Scientist: The target is a DUF3846 domain-containing protein from Bacillus cereus.

Target sequence: MKNYIRVVLVEAGNPEIKIIEKWEHTLDTVQQFVGGMIQPIRVNSSVTLWMNEEGKMQQLEPNFNLLNKEGVPVDTVVGNVIIAGTNSEGDDVSLTDEEIELLQERFINRHMFQL

Starting minibinder: MRGEAKRYLRLAVRDPDGEIKYLVTAFVDADGRIVRVTAVAGDAPPFSPPMSLAELSEEDRRLVLEAVRRAQ

The predicted pose of the binder on its target:
């Protein structure tokens, strides 16, 4: 069965993030969007970033920097990113309204994502 | 598109206290055979890089693989 969830897309080179209400959630769609093997990176207990595992090796376009709570850059994210929810069982689920608002706030500066 | 993997599973592997020991993403082929695994320790800081099966202890590798098979 196909799984449709609400996600945020953060495309390298696009100044605006995109909220997709019904993202078709499959290995194939995620791989096609990021352009290769996918890697999940945990933001917090309920939010995951999906990106190209080999993005730096493939020299994909820089997208945004990850900053810790102190505002110190800790990594650069390259290529397209899908942000999805994760429940306590580990399943991918829709982002909540509160998580969407948080992501919109965090990406006010589109090139930095601070914890 | 290449490939061995046709889908992925995500699951929480828990210790006896009920806490998440690993948050696991398992990539499987059409027959359900495991192609690749990523694991993040439940207490890892945000943005921590995931571990591969090879980076897990032998005991934890068995625990993770059993959990993946059971979830299929």
């Amino acid at each position: 069965m196909k799984n449709y969830i609400r996600v945020v897309l953060v495309e390298a080179g696009n100044p605006e993030i995109k909220i997709i209400e019904k993202w078709e959630h499959t290995l194939d769609t995620v791989q096609q969007f990021v352009g290769g093997m996918i890697q999940p990176i945990r933001v917090n207990s309920s939010v995951t970033l999906w990106m190209n595992e080999e993005g730096k090796m493939q020299q994909l376009e820089p997208n945004f920097n990850l900053l810790n709570k102190e505002g110190v850059p800790v990594d650069t994210v390259v290529g397209n990113v899908i942000i999805a929810g994760t429940n306590s069982e580990g399943d991918d689920v829709s982002l909540t309204d509160e998580e969407i608002e948080l992501l919109q706030e965090r990406f006010i500066n589109r090139h930095m994502f601070q914890l | 598109m290449r490939g061995e993997a046709k889908r992925y599973l995500r699951l929480a592997v828990r210790d006896p206290d009920g806490e998440i020991k690993y948050l696991v993403t398992a990539f499987v082929d059409a027959d359900g055979r495991i192609v690749r695994v990523t694991a993040v320790a439940g207490d890892a800081p945000p943005f921590s890089p995931p571990m591969s099966l090879a980076e897990l202890s032998e005991e934890d590798r068995r625990l993770v693989l059993e959990a993946v098979r059971r979830a299929q």

All structures and binding effects here are computed predictions, not measurements.

The binder's Pro50 sits in a loop against the target's Gln39 and Ile41. Would Pro50 to Phe disrupt binding?

Colleague: Yes, binding is predicted to suffer badly. Phe50 keeps Gln39 but loses Ile41. Proline's compact, rigid ring may shape this loop in a way a large aromatic cannot.

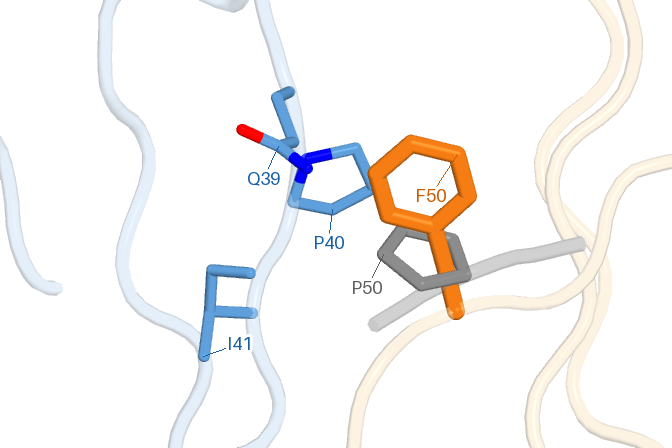
Pro50 to Phe beside the target's Gln39, Pro40 and Ile41, with the old side chain gray, the new one orange and target residues blue. The close-ups each come from a single predicted structure, whose polar contacts are dashed; a bond that most other predictions lack is treated as absent in the text.

Scientist: Next are Glu19 to Arg, Ala41 to Pro and Phe47 to Leu. Glu19 has no stable contact, and Ala41 grazes the target's Arg42. Phe47 nestles among the target's Ile41, Val43, Leu66, Phe113 and Leu115, pairing backbones with Arg42. Are these likely to be harmful?

Colleague: No, likely neutral, so the baseline stays. Arg19 and Pro41 add no contacts. Leu47 keeps the backbone bond and much of the packing, exchanging the target's Val43 and Phe113 for Val74. This greasy patch seems able to accept another hydrophobic side chain.

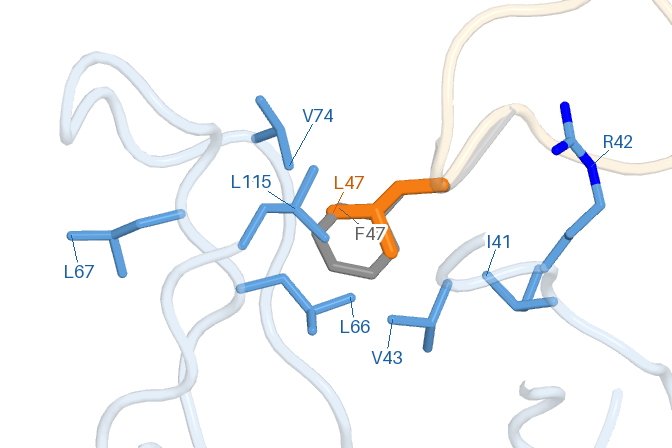
Phe47 to Leu among the target's Ile41, Val43, Leu66, Val74 and Leu115.

Scientist: The binder's Ala5, in a loop, only brushes the target's Leu27. Does Ala5 to Trp reduce affinity?

Colleague: Yes, predicted affinity decreases. Trp5 packs against the target's Leu27 and Met37, but the binder's Thr25 shifts from the target's Trp50 to Pro40. The bulky ring may nudge the binder out of its best seating.

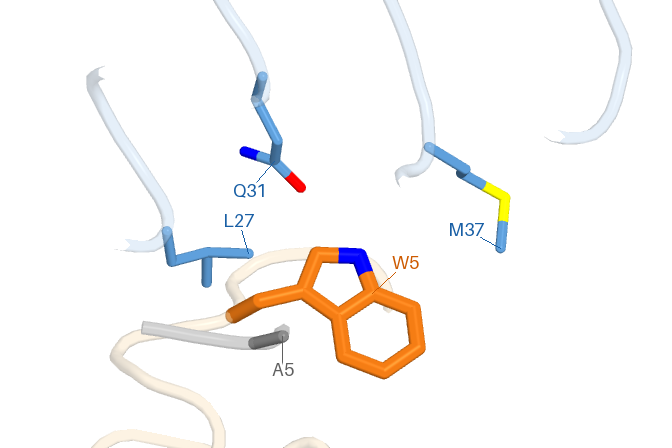
Ala5 to Trp near the target's Leu27, Gln31 and Met37.

Scientist: Tyr8, on the binder's first strand, hydrogen-bonds to the target's His25 and Asp92 and rests on Leu27, Ile38 and Trp50. Would Tyr8 to Ser be preferred over the baseline?

Colleague: No, neither is predicted to bind better, so Tyr8 stays. Ser8 merely skims Leu27. Contacts shift elsewhere, with the binder's Thr38 and Val40 now meeting the target's Pro40 and Arg42, which may compensate. A residue with many contacts can still be dispensable.

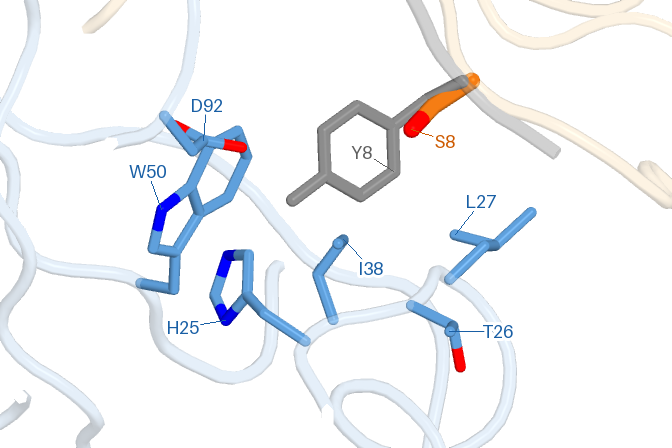
Tyr8 to Ser facing the target's His25, Leu27, Ile38, Trp50 and Asp92.

Scientist: Now Tyr8 to Ala, Arg10 to Leu and Phe47 to Tyr. Alongside Tyr8 and Phe47, this changes the first-strand arginine that hydrogen-bonds to the target's Thr48 and Thr86, lies on Trp50 and forms a salt bridge with Asp92. Keep or toss?

Colleague: Toss; modelled binding worsens sharply. The binder adopts another pose, with Ala8 and Leu10 disengaged and Tyr47 making a backbone hydrogen bond to the target's Asp75. Losing the arginine's polar network is a plausible cause, though the mutations can't be separated.

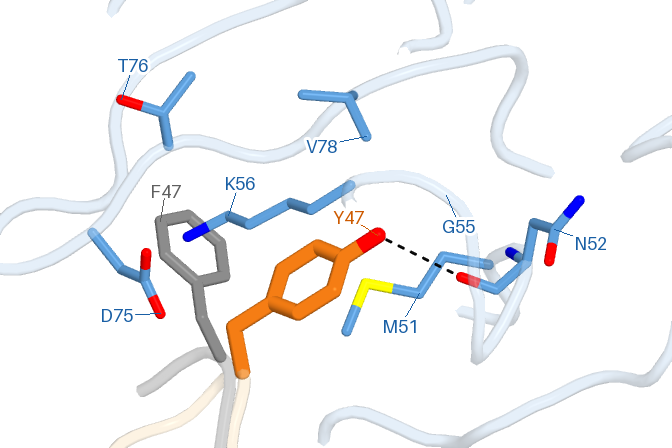
Phe47 to Tyr near the target's Asp75, Thr76 and Val78, with the old binder laid onto the new pose.

Scientist: The binder's Ala12 packs and pairs backbones with the target's Glu89. Phe27 covers the target's Leu27 and Ile38. Arg36 touches the target's Met37, bonds to Ile38's backbone and bridges to Glu53. With Ala12 to His, Phe27 to Leu and Arg36 to Lys, is binding tightened or loosened?

Colleague: Greatly loosened, by the look of the prediction. No reliable pose emerges, so contacts can't explain it. Lysine keeps arginine's charge but offers fewer hydrogen bonds, which might contribute.

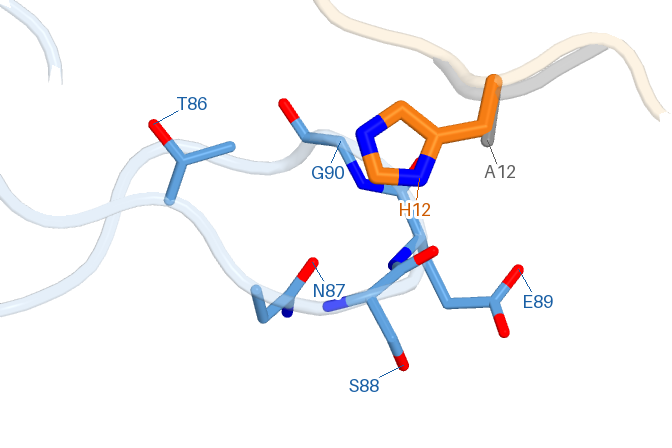
Ala12 to His near the target's Ser88, Glu89 and Gly90, with the mutant laid onto the earlier design's pose.

Scientist: Ser52, in a binder loop, has no lasting contact with the target. Would Ser52 to Arg disrupt binding?

Colleague: No, it enhances predicted binding and becomes the baseline. Arg52 forms a salt bridge with the target's Glu53, and the binder's Pro50 gains contact with Pro40, although Arg10 loses its bond to Thr48. The long, positive side chain probably reaches an acid that serine could not.

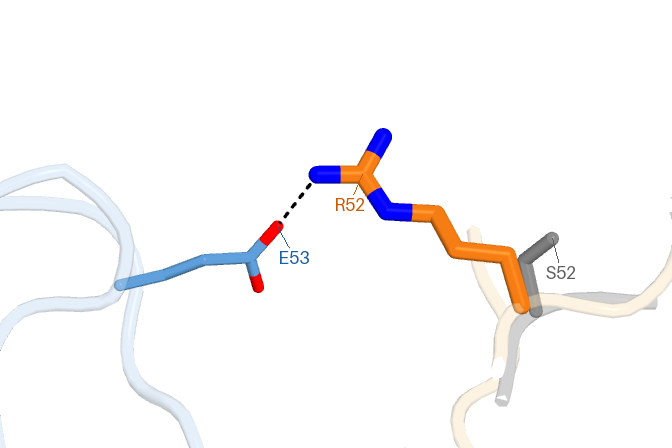
Ser52 to Arg beside the target's Glu53.

Scientist: On the binder's third strand, Thr38 grazes the target's Pro40, and Val40 makes no consistent contact. In the following loop, Pro46 leans on the target's Leu115. Are Thr38 to Leu, Val40 to Ile and Pro46 to Asp likely to be harmful?

Colleague: No, likely beneficial, and all three join Arg52 in the baseline. Leu38 packs against the target's Gln39, and Ile40 against Pro40 and Arg42. Asp46 forms a salt bridge with Arg42 and touches Val43 and Asn44. The binder's Arg10 also regains Thr48, and Leu23 meets Thr86. Fuller packing and matched charges could both help, but no one mutation can take the credit.

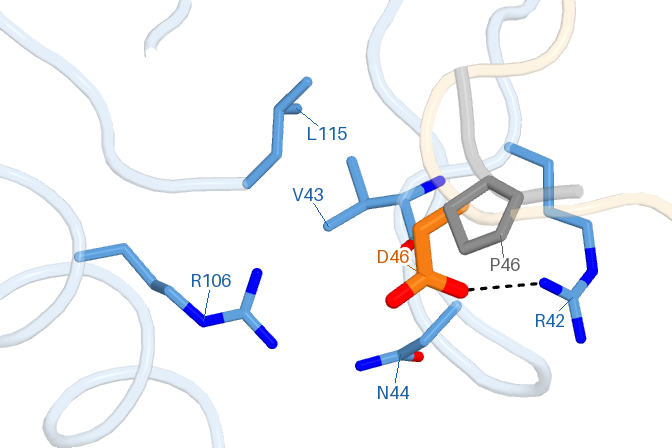
Pro46 to Asp near the target's Arg42, Val43, Asn44 and Leu115.

Scientist: Leu23, on the binder's second strand, now rests against the target's Thr86. Does Leu23 to Gln reduce affinity?

Colleague: Yes, computed affinity falls. Gln23 makes only glancing contact with the target's Arg42, Thr86 and Gly90. Its polar amide probably replaces nonpolar packing without finding a hydrogen-bond partner.

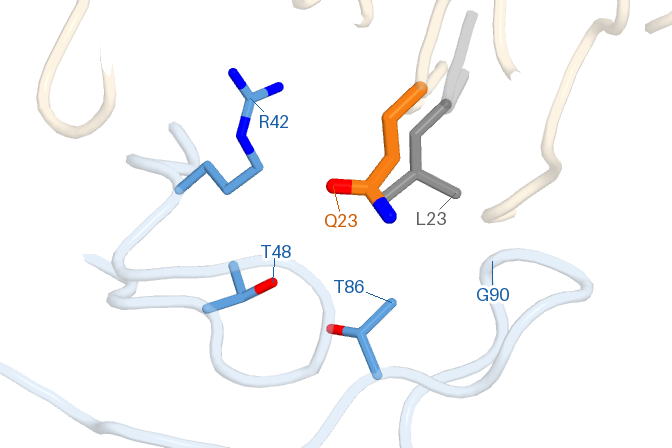
Leu23 to Gln near the target's Arg42, Thr86 and Gly90.

Scientist: Take Tyr8 to Arg, Thr25 to Val and Pro45 to Thr. Tyr8 has its earlier contacts, Thr25 lies on the target's Trp50, and Pro45 brushes Arg42. Would this mutant be preferred?

Colleague: No, the baseline is predicted to bind far better. Arg8 keeps the packing and bridges to the target's Asp92, Val25 stays on Trp50, and Thr45 skims Val43 and Leu115. However, the binder's Arg10 loses its bonds to Thr48 and Thr86, and Ala12 its backbone bond to Glu89. A second arginine at Asp92 may unsettle the first strand.

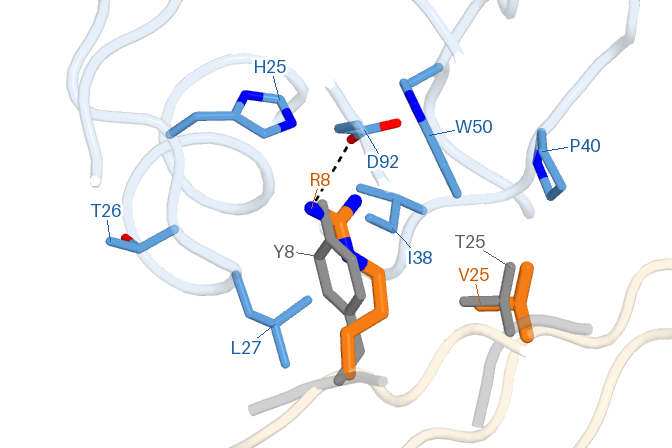
Tyr8 to Arg and Thr25 to Val near the target's Leu27, Ile38, Trp50 and Asp92.

Scientist: The binder's Leu11 lightly touches the target's Glu89 and Gly90. Arg36 holds Met37, Ile38 and Glu53, while Phe47's patch now includes Leu49. Leu11 to Phe, Arg36 to Gln and Phe47 to Leu: keep or toss?

Colleague: Toss; predicted binding worsens. Phe11 adds no contact, Gln36 manages only a hydrogen bond to Glu53, and Leu47 loses Ile41, Val43 and Leu49. Leu47 was tolerated in another combination, so the lost charge at 36 or the bulk at 11 may matter more.

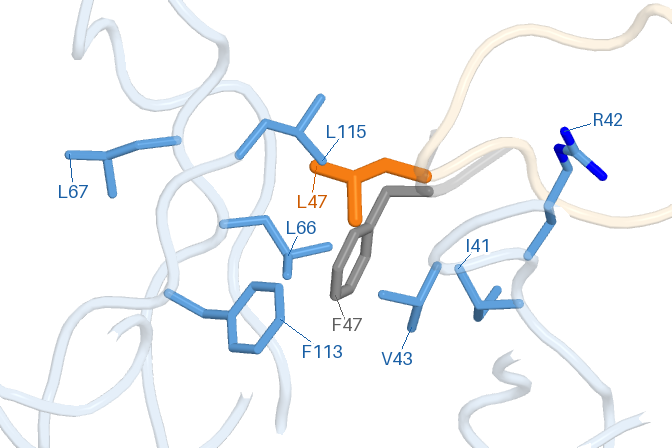
Phe47 to Leu among the target's Ile41, Val43, Leu66, Phe113 and Leu115.

Scientist: The binder's Ala12 pairs backbones with the target's Glu89, and Ser48 does so with Arg42, which Ala41 grazes. What do Ala12 to Asp, Ala41 to Met and Ser48 to Asp do to binding?

Colleague: They loosen it a great deal in the prediction. None of the new residues holds a contact, and the binder's Arg10 loses its salt bridge with Asp92. Repulsion between Asp12 and the target's Glu89 is one possible cause.

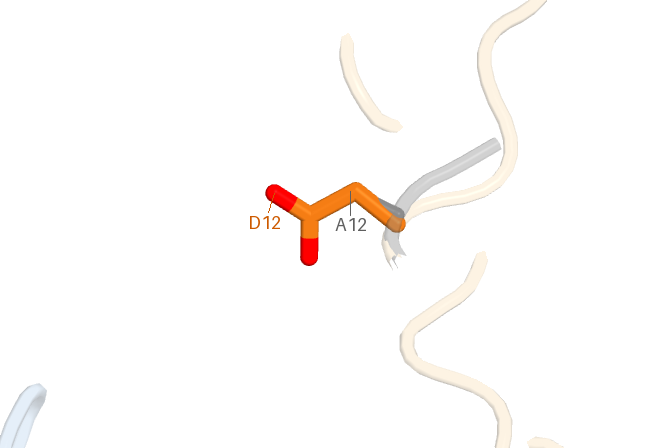
Ala12 to Asp, with the old binder laid onto the new pose and no target residue close enough to draw.

Scientist: The binder's Arg14 hydrogen-bonds to the backbone of the target's Ser88, while Asp46 and Arg52 bridge to Arg42 and Glu53. Would Arg14 to Leu, Asp46 to Glu and Arg52 to Leu disrupt binding?

Colleague: Yes, severely, according to the prediction. Neither leucine engages the target, and the longer Glu46 bridges to the target's Arg106 instead of Arg42. Removing two positive charges near acidic target loops probably contributes.

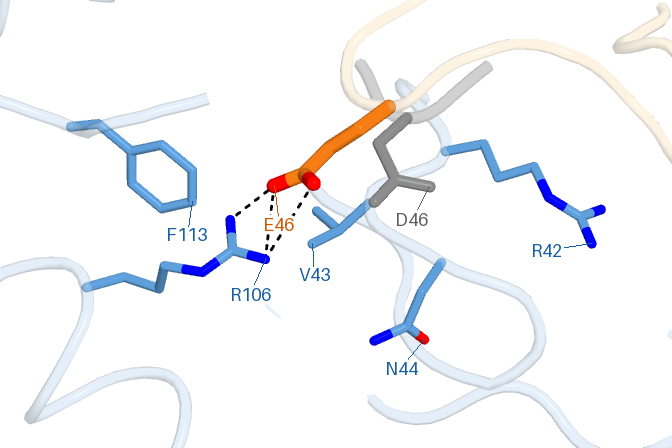
Asp46 to Glu near the target's Arg42, Val43 and Arg106.

Scientist: The binder's Tyr8 and Thr25 both contact the target's Trp50, and Arg14 holds Ser88. Are Tyr8 to His, Arg14 to Gln and Thr25 to Tyr likely to be harmful?

Colleague: Yes, likely very harmful. His8 keeps only Trp50 and Asp92, Gln14 loses contact, and Tyr25 spreads over the target's Pro40 and Trp50. The binder's Arg10 loses Trp50 and its bonds to Thr48 and Thr86, perhaps displaced by the new tyrosine.

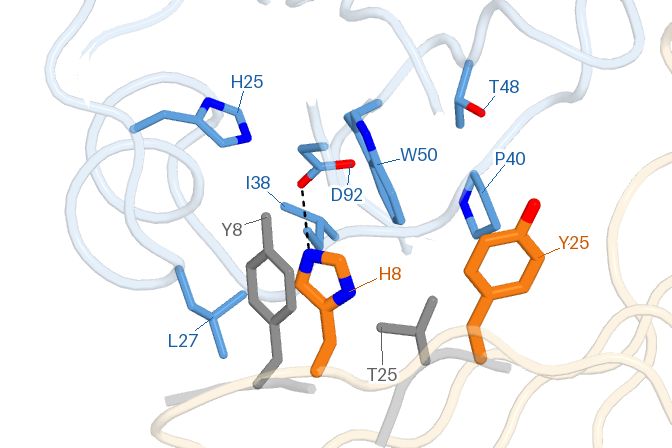
Tyr8 to His and Thr25 to Tyr near the target's Pro40, Trp50 and Asp92.

Scientist: The binder's Arg7 just brushes the target's Leu27, while Arg10 and Arg36 anchor polar networks at Asp92 and Glu53. Do Arg7 to Val, Arg10 to Thr and Arg36 to Trp reduce affinity?

Colleague: Yes, predicted affinity drops steeply. There is no trustworthy pose to inspect, but neither threonine nor tryptophan can form those salt bridges.

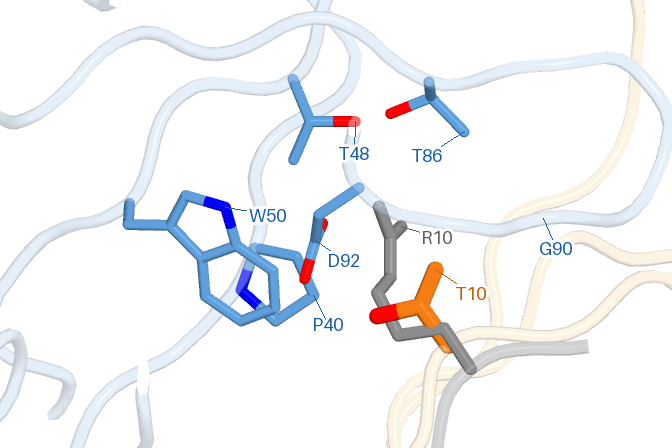
Arg10 to Thr near the target's Thr48, Trp50, Thr86 and Asp92, with the mutant laid onto the earlier design's pose.

Scientist: What about Arg10 to Asn alone, at the position contacting the target's Thr48, Trp50, Thr86 and Asp92? Would that be preferred?

Colleague: No, the baseline is far ahead in predicted binding. Asn10 touches Trp50 and Gly90 and hydrogen-bonds to Asp92, but loses the salt bridge and both threonines. This isolates the position, and suggests that it needs arginine's reach and charge as well as its polarity.

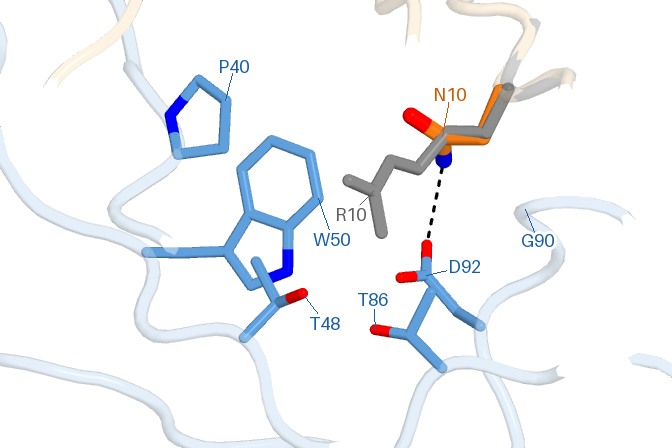
Arg10 to Asn near the target's Thr48, Trp50, Thr86, Gly90 and Asp92.

Scientist: Leu11, on the binder's first strand, only skims the target's Glu89 and Gly90. Leu11 to Ala: keep or toss?

Colleague: Toss; computed binding worsens. Ala11 still brushes Glu89, but the binder's Ala12 loses its backbone bond and packing there, and Leu23 leaves Thr86. Leucine may support the strand so that its neighbours can engage.

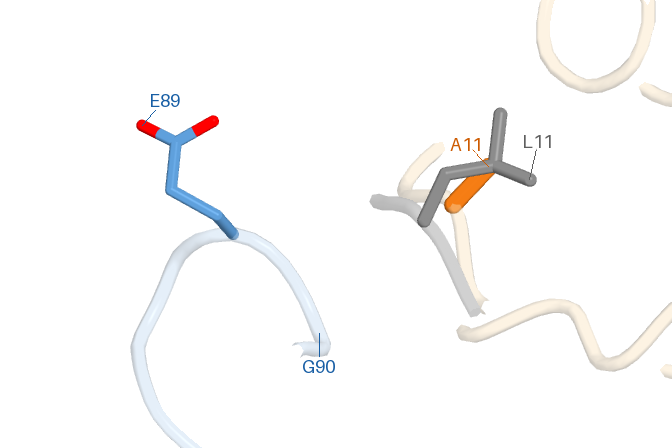
Leu11 to Ala beside the target's Glu89 and Gly90.

Scientist: Back to the binder's Ala5, grazing the target's Leu27. Does Ala5 to Pro tighten or loosen binding?

Colleague: Seemingly neither in the prediction, so Ala5 stays. Pro5 lightly touches the target's Leu27 and Gln31. This edge appears to accept a compact residue more readily than tryptophan.

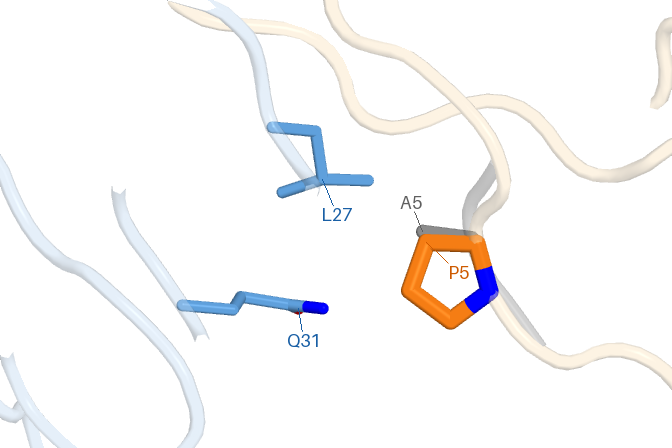
Ala5 to Pro near the target's Leu27 and Gln31.

Scientist: The binder's Leu11 and Ala12 sit by the target's Glu89, and Pro49 brushes Ile41. Would Leu11 to His, Ala12 to Gly and Pro49 to Met disrupt binding?

Colleague: Yes, predicted binding weakens. Met49 packs against Ile41, but His11 and Gly12 only graze Glu89, and the backbone bond is gone. The binder's Arg52 also loses its bridge to Glu53. Adding glycine and removing proline may make both regions too flexible.

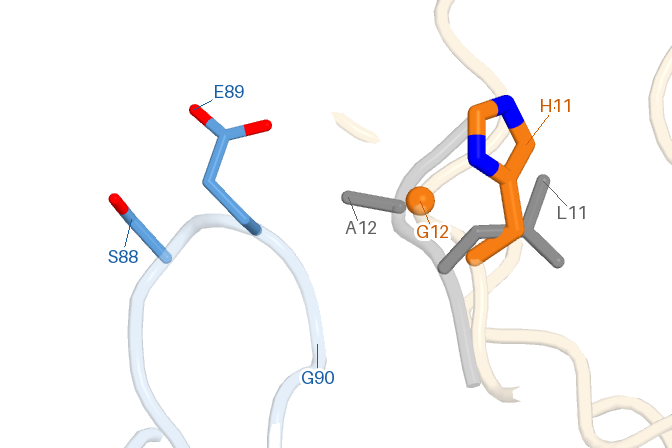
Ala12 to Gly and Leu11 to His beside the target's Ser88, Glu89 and Gly90.

Scientist: Which design is best overall?

Colleague: The one carrying Ser52 to Arg, Thr38 to Leu, Val40 to Ile and Pro46 to Asp. Its modelled interface is confident, and it is predicted to bind far better than the starting design.

Final sequence: MRGEAKRYLRLAVRDPDGEIKYLVTAFVDADGRIVRVLAIAGDAPDFSPPMRLAELSEEDRRLVLEAVRRAQ

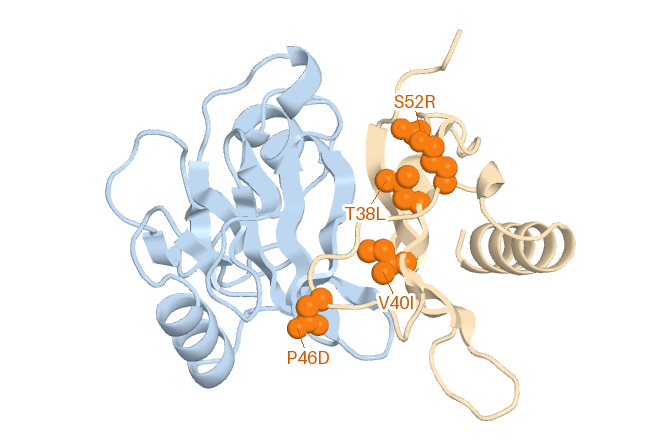
The whole final complex, with the target pale blue, the binder pale orange and side chains that differ from the start shown as orange spheres.

Scientist: So what does this target want from a binder?

Colleague: The predictions favor arginine at binder position 10, spanning the target's Thr48, Trp50, Thr86 and Asp92, and arginine at 52 for the target's Glu53. Leu23 suits the target's Thr86, Pro50 suits its Gln39 and Pro40, and Leu11 seems to support the backbone pairing between Ala12 and the target's Glu89.

Evidence from combined mutations is less direct. It favors a hydrophobic residue at 47 for the patch around the target's Ile41, Leu66 and Leu115, aspartate at 46 for its Arg42, and Leu38 and Ile40 along its Gln39 to Arg42 strand. It also supports keeping the binder's Arg14, Arg36 and Ala12, whereas Tyr8 looks replaceable, at least by serine in the starting design.

The predictions argue against large aromatics at binder positions 5 and 50, glutamine at 23, trimming Leu11 and, most clearly, a short neutral side chain in place of Arg10.